Researcher: A phenylalanine lies on a strand at this site, an aromatic ring among acidic, basic and greasy neighbours. The target is a membrane-associated protein from Burkholderiales, possibly just one domain of it, and the binder is a nanobody.

Target: MTAKTFKLVTIYCEAVLESRVIEVFDRLGIVGYTVTECRGRGTHGVRSGNWRMSANVRIEVMCDVDTSDRLNEALMPYDRDYGLLVVRSDVEVLN

Starting nanobody: QVQLQESGGGLVQAGGSLRLSCAASGNTDNIFNMGWYRQAPGKEREFVAAINNFGATKYADSVKGRFTISRDNAKNTVYLQMNSLKPEDTAVYYCASSAQKYWGQGTQVTVSS

Predicted starting complex, target first:
């Protein structure tokens, strides 16, 4: 096997939740992530918000499947209360 | 289905050095993150250092500049080089992986003054 398959967890939320997500990363020992400012529209309402009052972020973490399961579990309370979306995809690391 | 085994602990005088190893076995192809934690008597377990598959690292403030985490992917082994050891570094050191799903049994580090 020449390429390894990992998970990419993508978290969409309002920017005010970023620090909460990072606290979860710290608790779980997750290092290495990317944060991107973003806009969007979804079924849970507008993700773009007013650019000054309700900015949104996309947070990306590459990890193993066990880590992705634990991360989703840890973020679940925020999903119900704060409109946080967690998705997971399969990725191959080519280099 | 991952087993972690620490080694390299022992007794060392303040100012000395130790190198801890954590060897992973079992389903190691799926391990992305590994790290070190420690627990002193009567205290809660605390984070020390972590490293991922890309070599990104994080250190607790108390060990920055003195400890270095590294990884040998061919051996599925993570190392903690501990320099300039202090008595307050005395603890059981644990290896963990996969967001703390898997833990080793721990290795004792004792730093005498």
């Amino acid at each position: 096997m020449t390429a390894k398959t990992f998970k990419l967890v993508t978290i969409y939320c309002e920017a005010v939740l970023e620090s909460r997500v990072i606290e979860v990363f710290d608790r779980l020992g997750i290092v290495g992530y990317t944060v991107t400012e973003c806009r969007g529209r979804g079924t849970h309402g507008v993700r773009s918000g007013n650019w000054r009052m309700s900015a949104n972020v996309r947070i990306e973490v590459m990890c193993d499947v066990d880590t992705s399961d634990r991360l989703n579990e840890a973020l679940m309370p925020y999903d119900r209360d704060y409109g946080l979306l967690v998705v997971r995809s399969d990725v191959e690391v080519l280099n | 289905q991952v087993q972690l085994q620490e080694s390299g602990g022992g007794l060392v005088q303040a100012g000395g050095s130790l190198r801890l190893s954590c060897a992973a076995s079992g389903n190691t192809d799926n391990i992305f993150n590994m790290g070190w934690y420690r627990q002193a008597p009567g205290k809660e377990r605390e984070f020390v250092a972590a490293i991922n598959n890309f070599g990104a690292t994080k250190y607790a403030d108390s060990v920055k500049g003195r400890f270095t985490i590294s990884r040998d992917n061919a051996k599925n082994t993570v190392y903690l080089q501990m320099n300039s050891l202090k008595p307050e570094d005395t603890a059981v050191y644990y290896c963990a992986s996969s967001a703390q799903k898997y833990w080793g049994q721990g290795t004792q580090v004792t730093v005498s003054s």

Modeller: That ring is the target's F6, with each chain numbered sequentially rather than by an antibody scheme. The nanobody's CDR1 lies against F6 and M62 to D64, CDR2 reaches V31 and D26, and CDR3 meets the helical residues L28, D66, T67 and R70. Every structure and binding verdict here comes from computation, not experiment.

Researcher: Would N33L, in CDR1, count as an affinity-maturing change?

Modeller: No, it is predicted to erode affinity. The asparagine only grazes the target near D64 and T67, whereas leucine rests against the target's I30. Those partly polar surroundings may suit an amide better. The starting nanobody remains the working design.

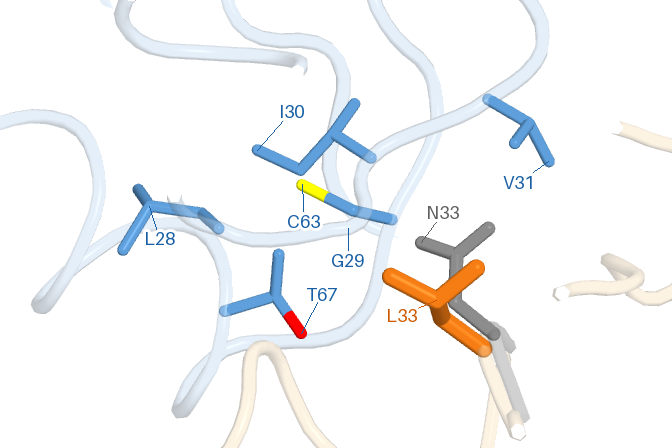
N33L near target residues I30, V31 and T67, with the old side chain gray, the new one orange and the target's residues blue. Each close-up shows one of several predicted models, with close polar atoms joined by dashes; the text follows the consensus of the predictions, so the two can differ.

Researcher: Would N52V, in CDR2, bind more weakly or more strongly?

Modeller: More weakly, by the prediction. Valine still touches the target's V31 but cannot reproduce asparagine's hydrogen bond to its backbone, and the nanobody's F54 slips off the target's M62. The amide may help position this loop, so it stays.

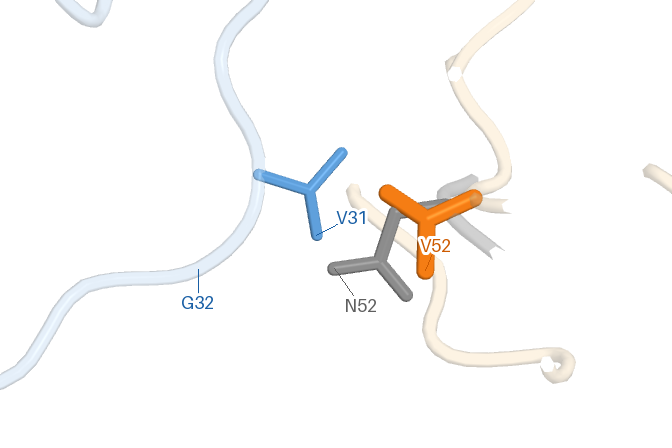
N52V beside target residues V31 and G32.

Researcher: Will F32W+A50I let the nanobody engage more strongly?

Modeller: No, about as strongly in the model. In CDR1, tryptophan keeps phenylalanine's contacts, reaches the target's V93 and hydrogen-bonds to the M62 backbone. In CDR2, isoleucine presses against the target's G29 and V31, which alanine only skims. The added contact brings no net gain, and neither edit is kept.

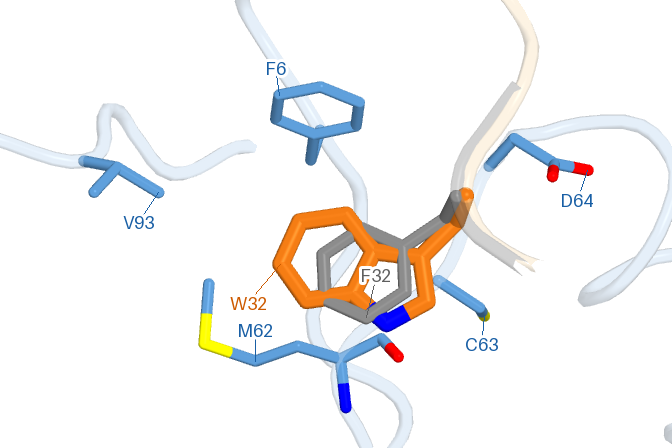
F32W among target residues F6, M62, C63, D64 and V93.

Researcher: Does Y102R, in CDR3, mature affinity?

Modeller: No, predicted affinity falls. Tyrosine's hydrogen bond to the target's D66 becomes a salt bridge. Charge pairing must compete with water, which may explain why it fails to replace the hydroxyl-bearing ring. Tyrosine stays.

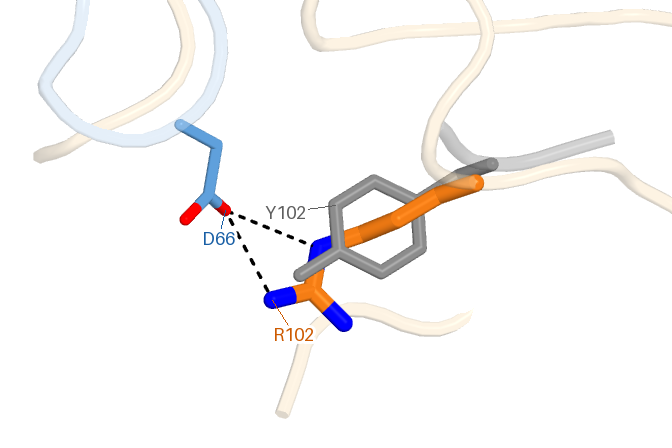
Y102R beside target residue D66.

Researcher: Is S98G+Q100G weaker or stronger?

Modeller: Weaker, the model suggests, so both are dropped. Position 98 remains in marginal contact, while position 100 loses its hydrogen bonds to the target's R27 backbone and R70. Glycines could also loosen CDR3, though the pair's effects can't be separated.

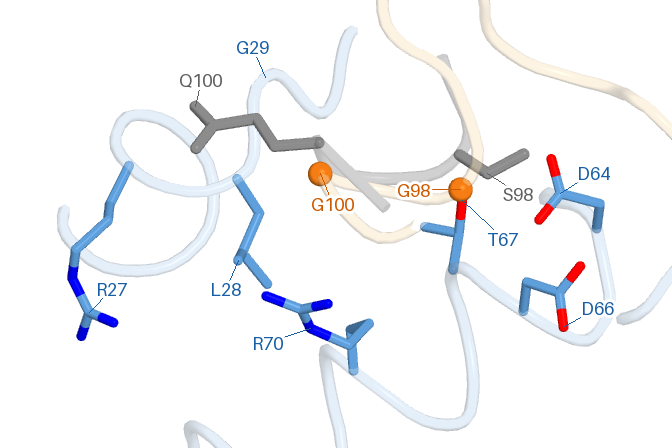
S98G+Q100G near target residues R27, D64, D66 and R70.

Researcher: Will A99E tighten the engagement?

Modeller: No, predicted binding is far weaker, and the model cannot place the nanobody reliably. This CDR3 alanine nestles against the target's L28, T67 and R70, with its backbone hydrogen-bonded to R70. Glutamate is probably too large and too charged for that niche, so alanine stays.

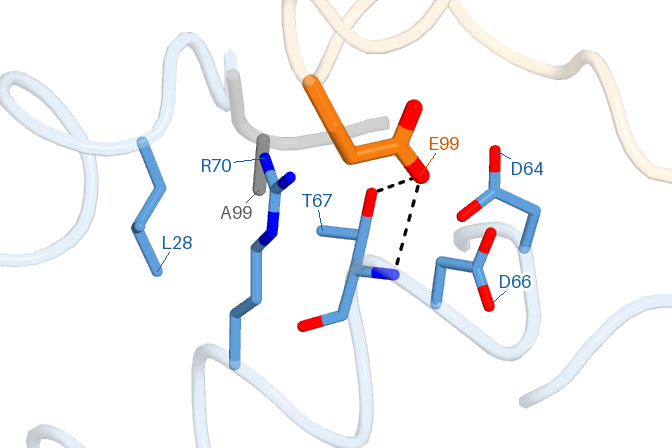
A99E near target residues L28, T67 and R70.

Researcher: Would N53E+S98Y be affinity-maturing?

Modeller: No, computed affinity drops sharply, with no trustworthy binding arrangement. Originally, N53 in CDR2 brushes the target's F6, and S98 lies near its D64, D66 and T67. A charge beside the ring or a bulky tyrosine under CDR3 could be responsible. Both are discarded.

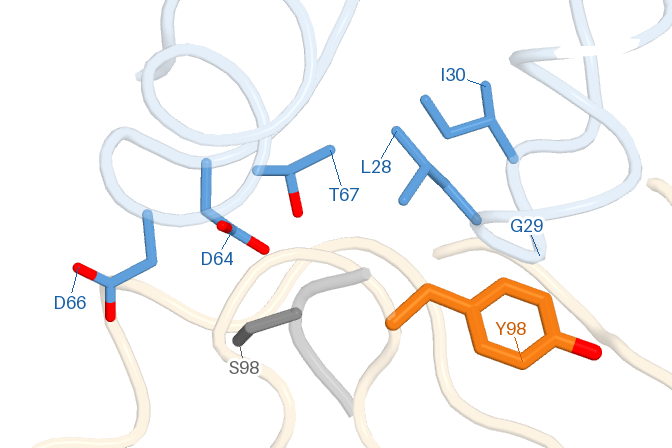
S98Y, laid onto the earlier design's pose, near target residues D64, D66 and T67.

Researcher: Would N30E+A99M bind more weakly or more strongly?

Modeller: Far more weakly, by the prediction, and the docking is again uncertain. Glutamate puts a negative charge in CDR1 where asparagine skims the target's acidic D64, and methionine may overfill the alanine niche. Either could hurt, and neither is retained.

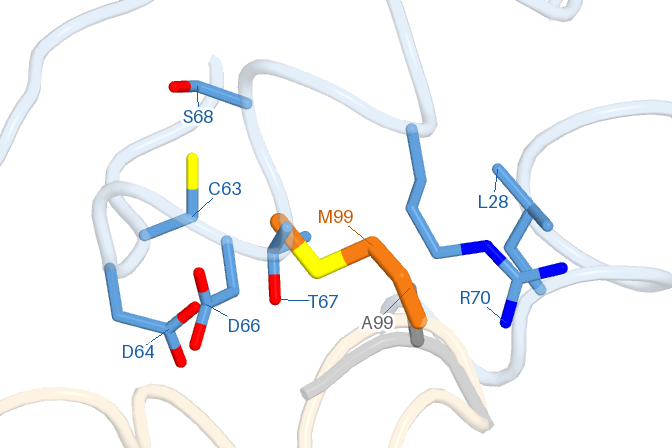
A99M, laid onto the earlier design's pose, near target residues L28, T67 and R70.

Researcher: Will T28E+Q100R engage more strongly?

Modeller: No, predicted binding is about level. The nanobody's position 28, in CDR1, has no lasting target contact either way. Arginine at 100 preserves the hydrogen bond to the target's R27 backbone and leans on L28, but loses the bond to R70. That looks like an even trade, and the working design is unchanged.

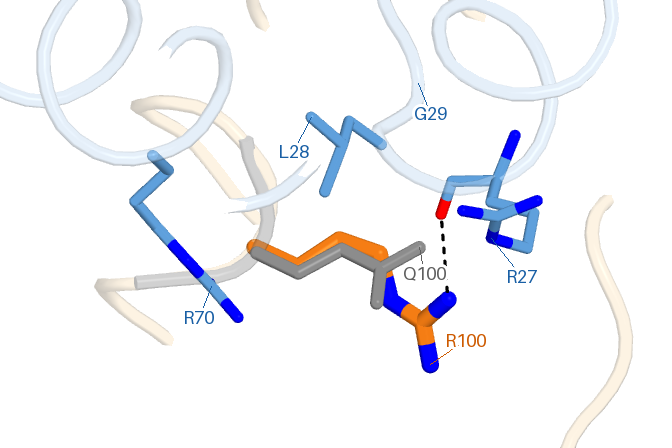
Q100R near target residues R27, L28 and R70.

Researcher: Does A99Y+Y102W mature affinity?

Modeller: No, it erodes predicted affinity severely and leaves no dependable complex. Tyrosine probably crowds the alanine niche, while tryptophan removes the hydroxyl available to the target's D66. The individual costs are unknown, and both are dropped.

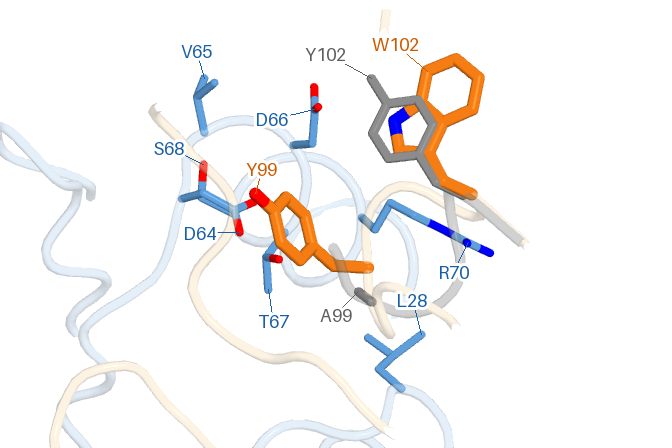
A99Y+Y102W, laid onto the earlier design's pose, near target residues L28, D66, T67 and R70.

Researcher: Is N53Y+K101T weaker or stronger?

Modeller: Stronger, by the prediction. Tyrosine lies against the target's K4 and F6, offering a broad face where asparagine hardly reached. In CDR3, threonine gives up lysine's salt bridge with the target's D66 but still touches it, and hydrogen-bonds to R70. The nanobody's N30 also meets F6, while N33 and S98 gain hydrogen bonds to the target's T67 and D64, respectively. The edits share the credit and enter the working design.

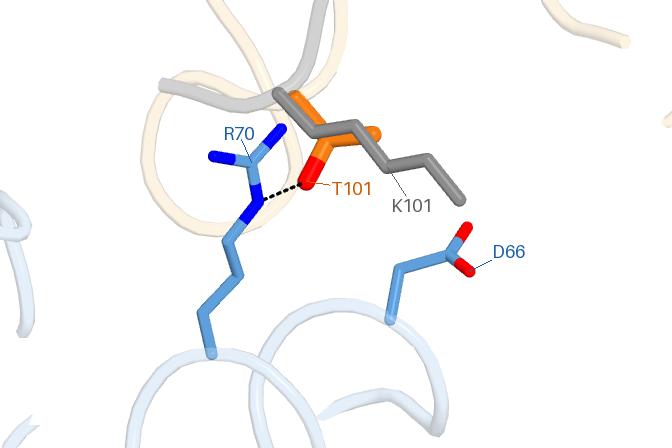
K101T beside target residues D66 and R70.

Researcher: Will A56F+S98L strengthen the engagement?

Modeller: No, it is predicted to be far weaker, with no credible placement. A ring replaces the CDR2 alanine that skims the target's V31 and G32, and leucine cannot supply serine's hydrogen bond to D64. Crowding or a greasy group against that acid might explain it. The step is rejected.

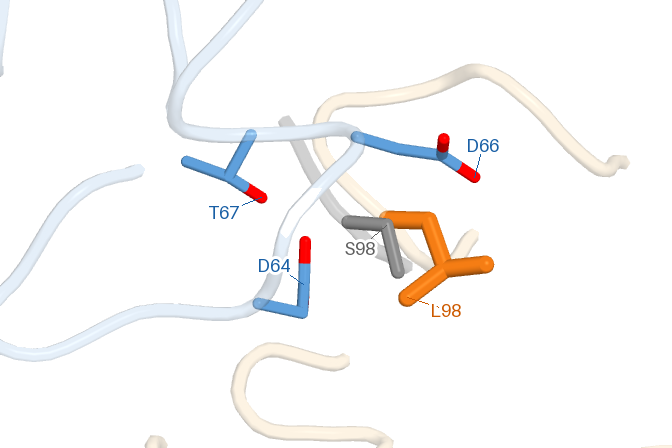
S98L near target residues D64, D66 and T67.

Researcher: Would A56I+S98N count as affinity-maturing?

Modeller: Yes, predicted affinity rises. Isoleucine settles against the target's V31 and G32, while asparagine fits against D64 and D66 and hydrogen-bonds to both. Plausibly, each now has the size and polarity its surroundings need. CDR1 shifts too: its D29 gains a salt bridge with the target's K4, while N30 leaves F6 and F32 and N33 lose hydrogen bonds. Both edits are carried forward.

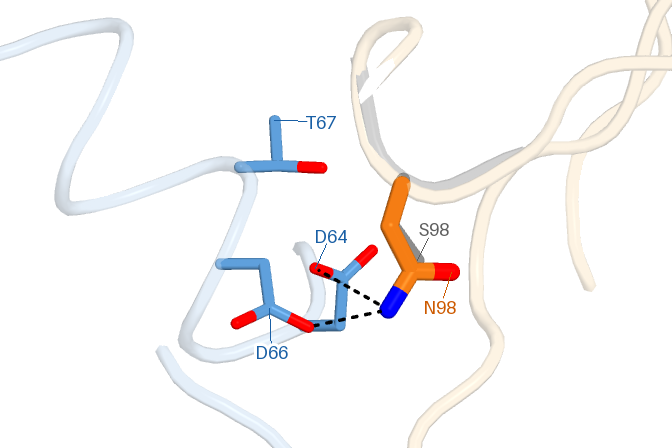
S98N beside target residues D64, D66 and T67.

Researcher: Would T28F+Y53N bind more weakly or more strongly?

Modeller: Much more weakly, according to the model. Phenylalanine loses threonine's faint contact with the target's K4. Returning to asparagine at 53 removes the ring from K4 and F6, which seems the likelier cause, though it isn't isolated. Neither is adopted.

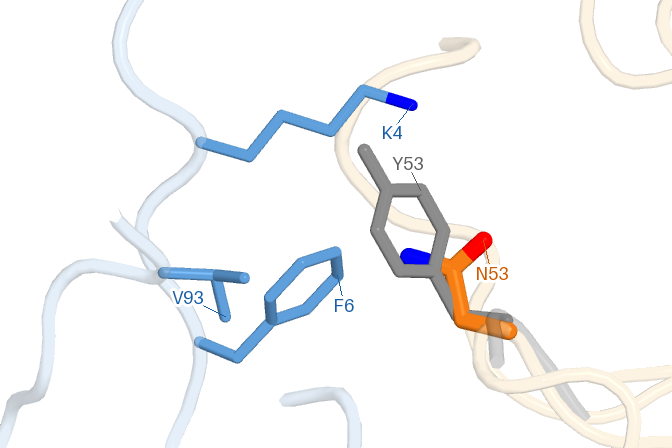
Y53N near target residues K4, F6 and V93.

Researcher: Will F32E let the nanobody engage more strongly?

Modeller: Yes, more strongly in the prediction, and it joins the working design. Glutamate keeps the contacts with the target's F6, M62, C63 and D64, and restores the backbone hydrogen bond to D64. The nanobody's N33 regains its bond to T67, F54 reaches F6 and Y102 leans on D66, although N98 loses its bond to D64. These adjustments may help, but the new charge lies close to the similarly charged D64, so the contacts don't fully explain the gain.

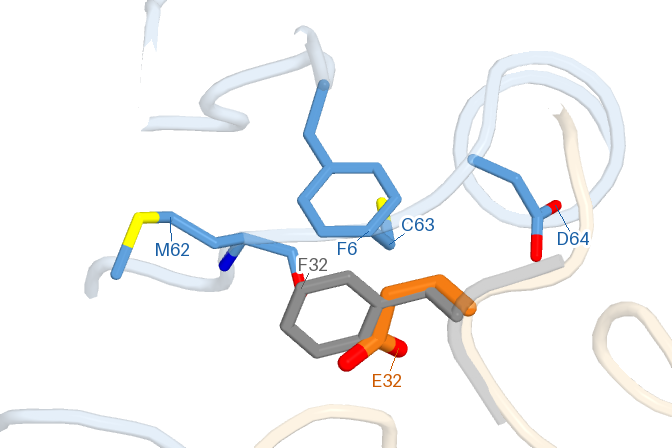
F32E among target residues F6, M62, C63 and D64.

Researcher: Does Y53I+Y102F mature affinity?

Modeller: No, predicted affinity falls steeply. Isoleucine touches the target's F6 but misses K4, and phenylalanine rests on D66 without the hydroxyl needed to bond to it. In CDR1, D29 loses its backbone bond to K4, and N30 trades bonds to the target's V65 and D66 for contacts with T5 and F6. Either edit may contribute, and both tyrosines stay.

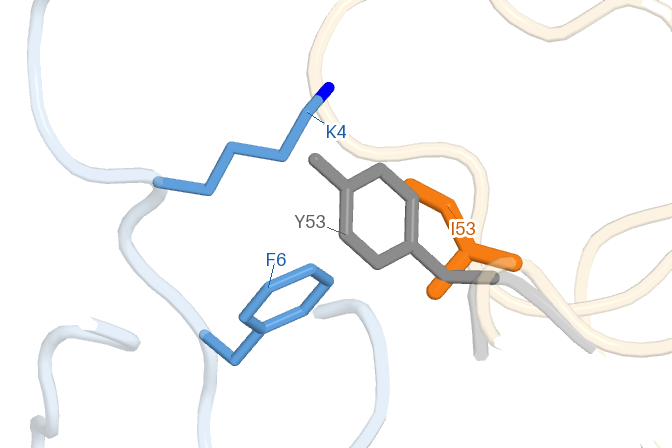
Y53I beside target residues K4 and F6.

Researcher: Which design comes out best overall?

Modeller: The one carrying F32E+N53Y+A56I+S98N+K101T. It is predicted to bind far better than the start, with a confidently modelled interface.

Final nanobody: QVQLQESGGGLVQAGGSLRLSCAASGNTDNIENMGWYRQAPGKEREFVAAINYFGITKYADSVKGRFTISRDNAKNTVYLQMNSLKPEDTAVYYCASNAQTYWGQGTQVTVSS

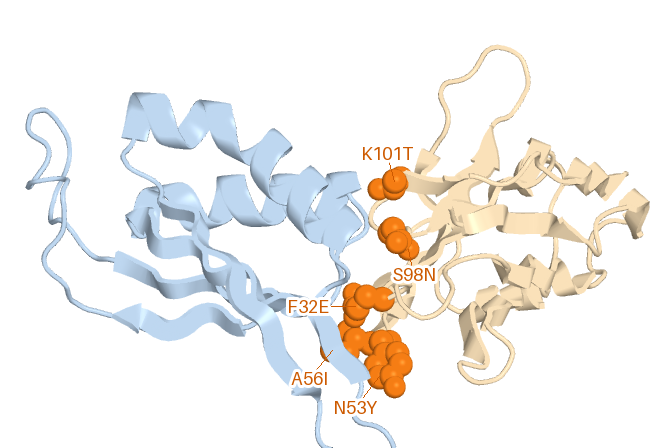
The whole final complex, with the target pale blue, the nanobody pale orange and the side chains that differ from the start as orange spheres.

Researcher: What does this target want from a binder?

Modeller: The predictions favor aromatic cover for its strand surface, with the nanobody's Y53 against K4 and F6, and F54 against F6, M62 and V93. Position 32 needs no ring, and glutamate is preferred there. Around the target's V31, they favor asparagine at 52 and isoleucine at 56, with K58 pairing with the target's D26.

Near the target's D64, D66 and T67, they favor neutral hydrogen-bonding side chains: the nanobody's N30, N33, N98 and Y102, alongside a compact T101. Position 99 should stay alanine, and position 100 should be able to reach the target's R27 backbone.

They disfavor enlarging 99, putting greasy side chains at 33, 52 or 98, and replacing either interface tyrosine, although several of these lessons rest on paired edits. An extra contact or salt bridge does not by itself improve predicted binding.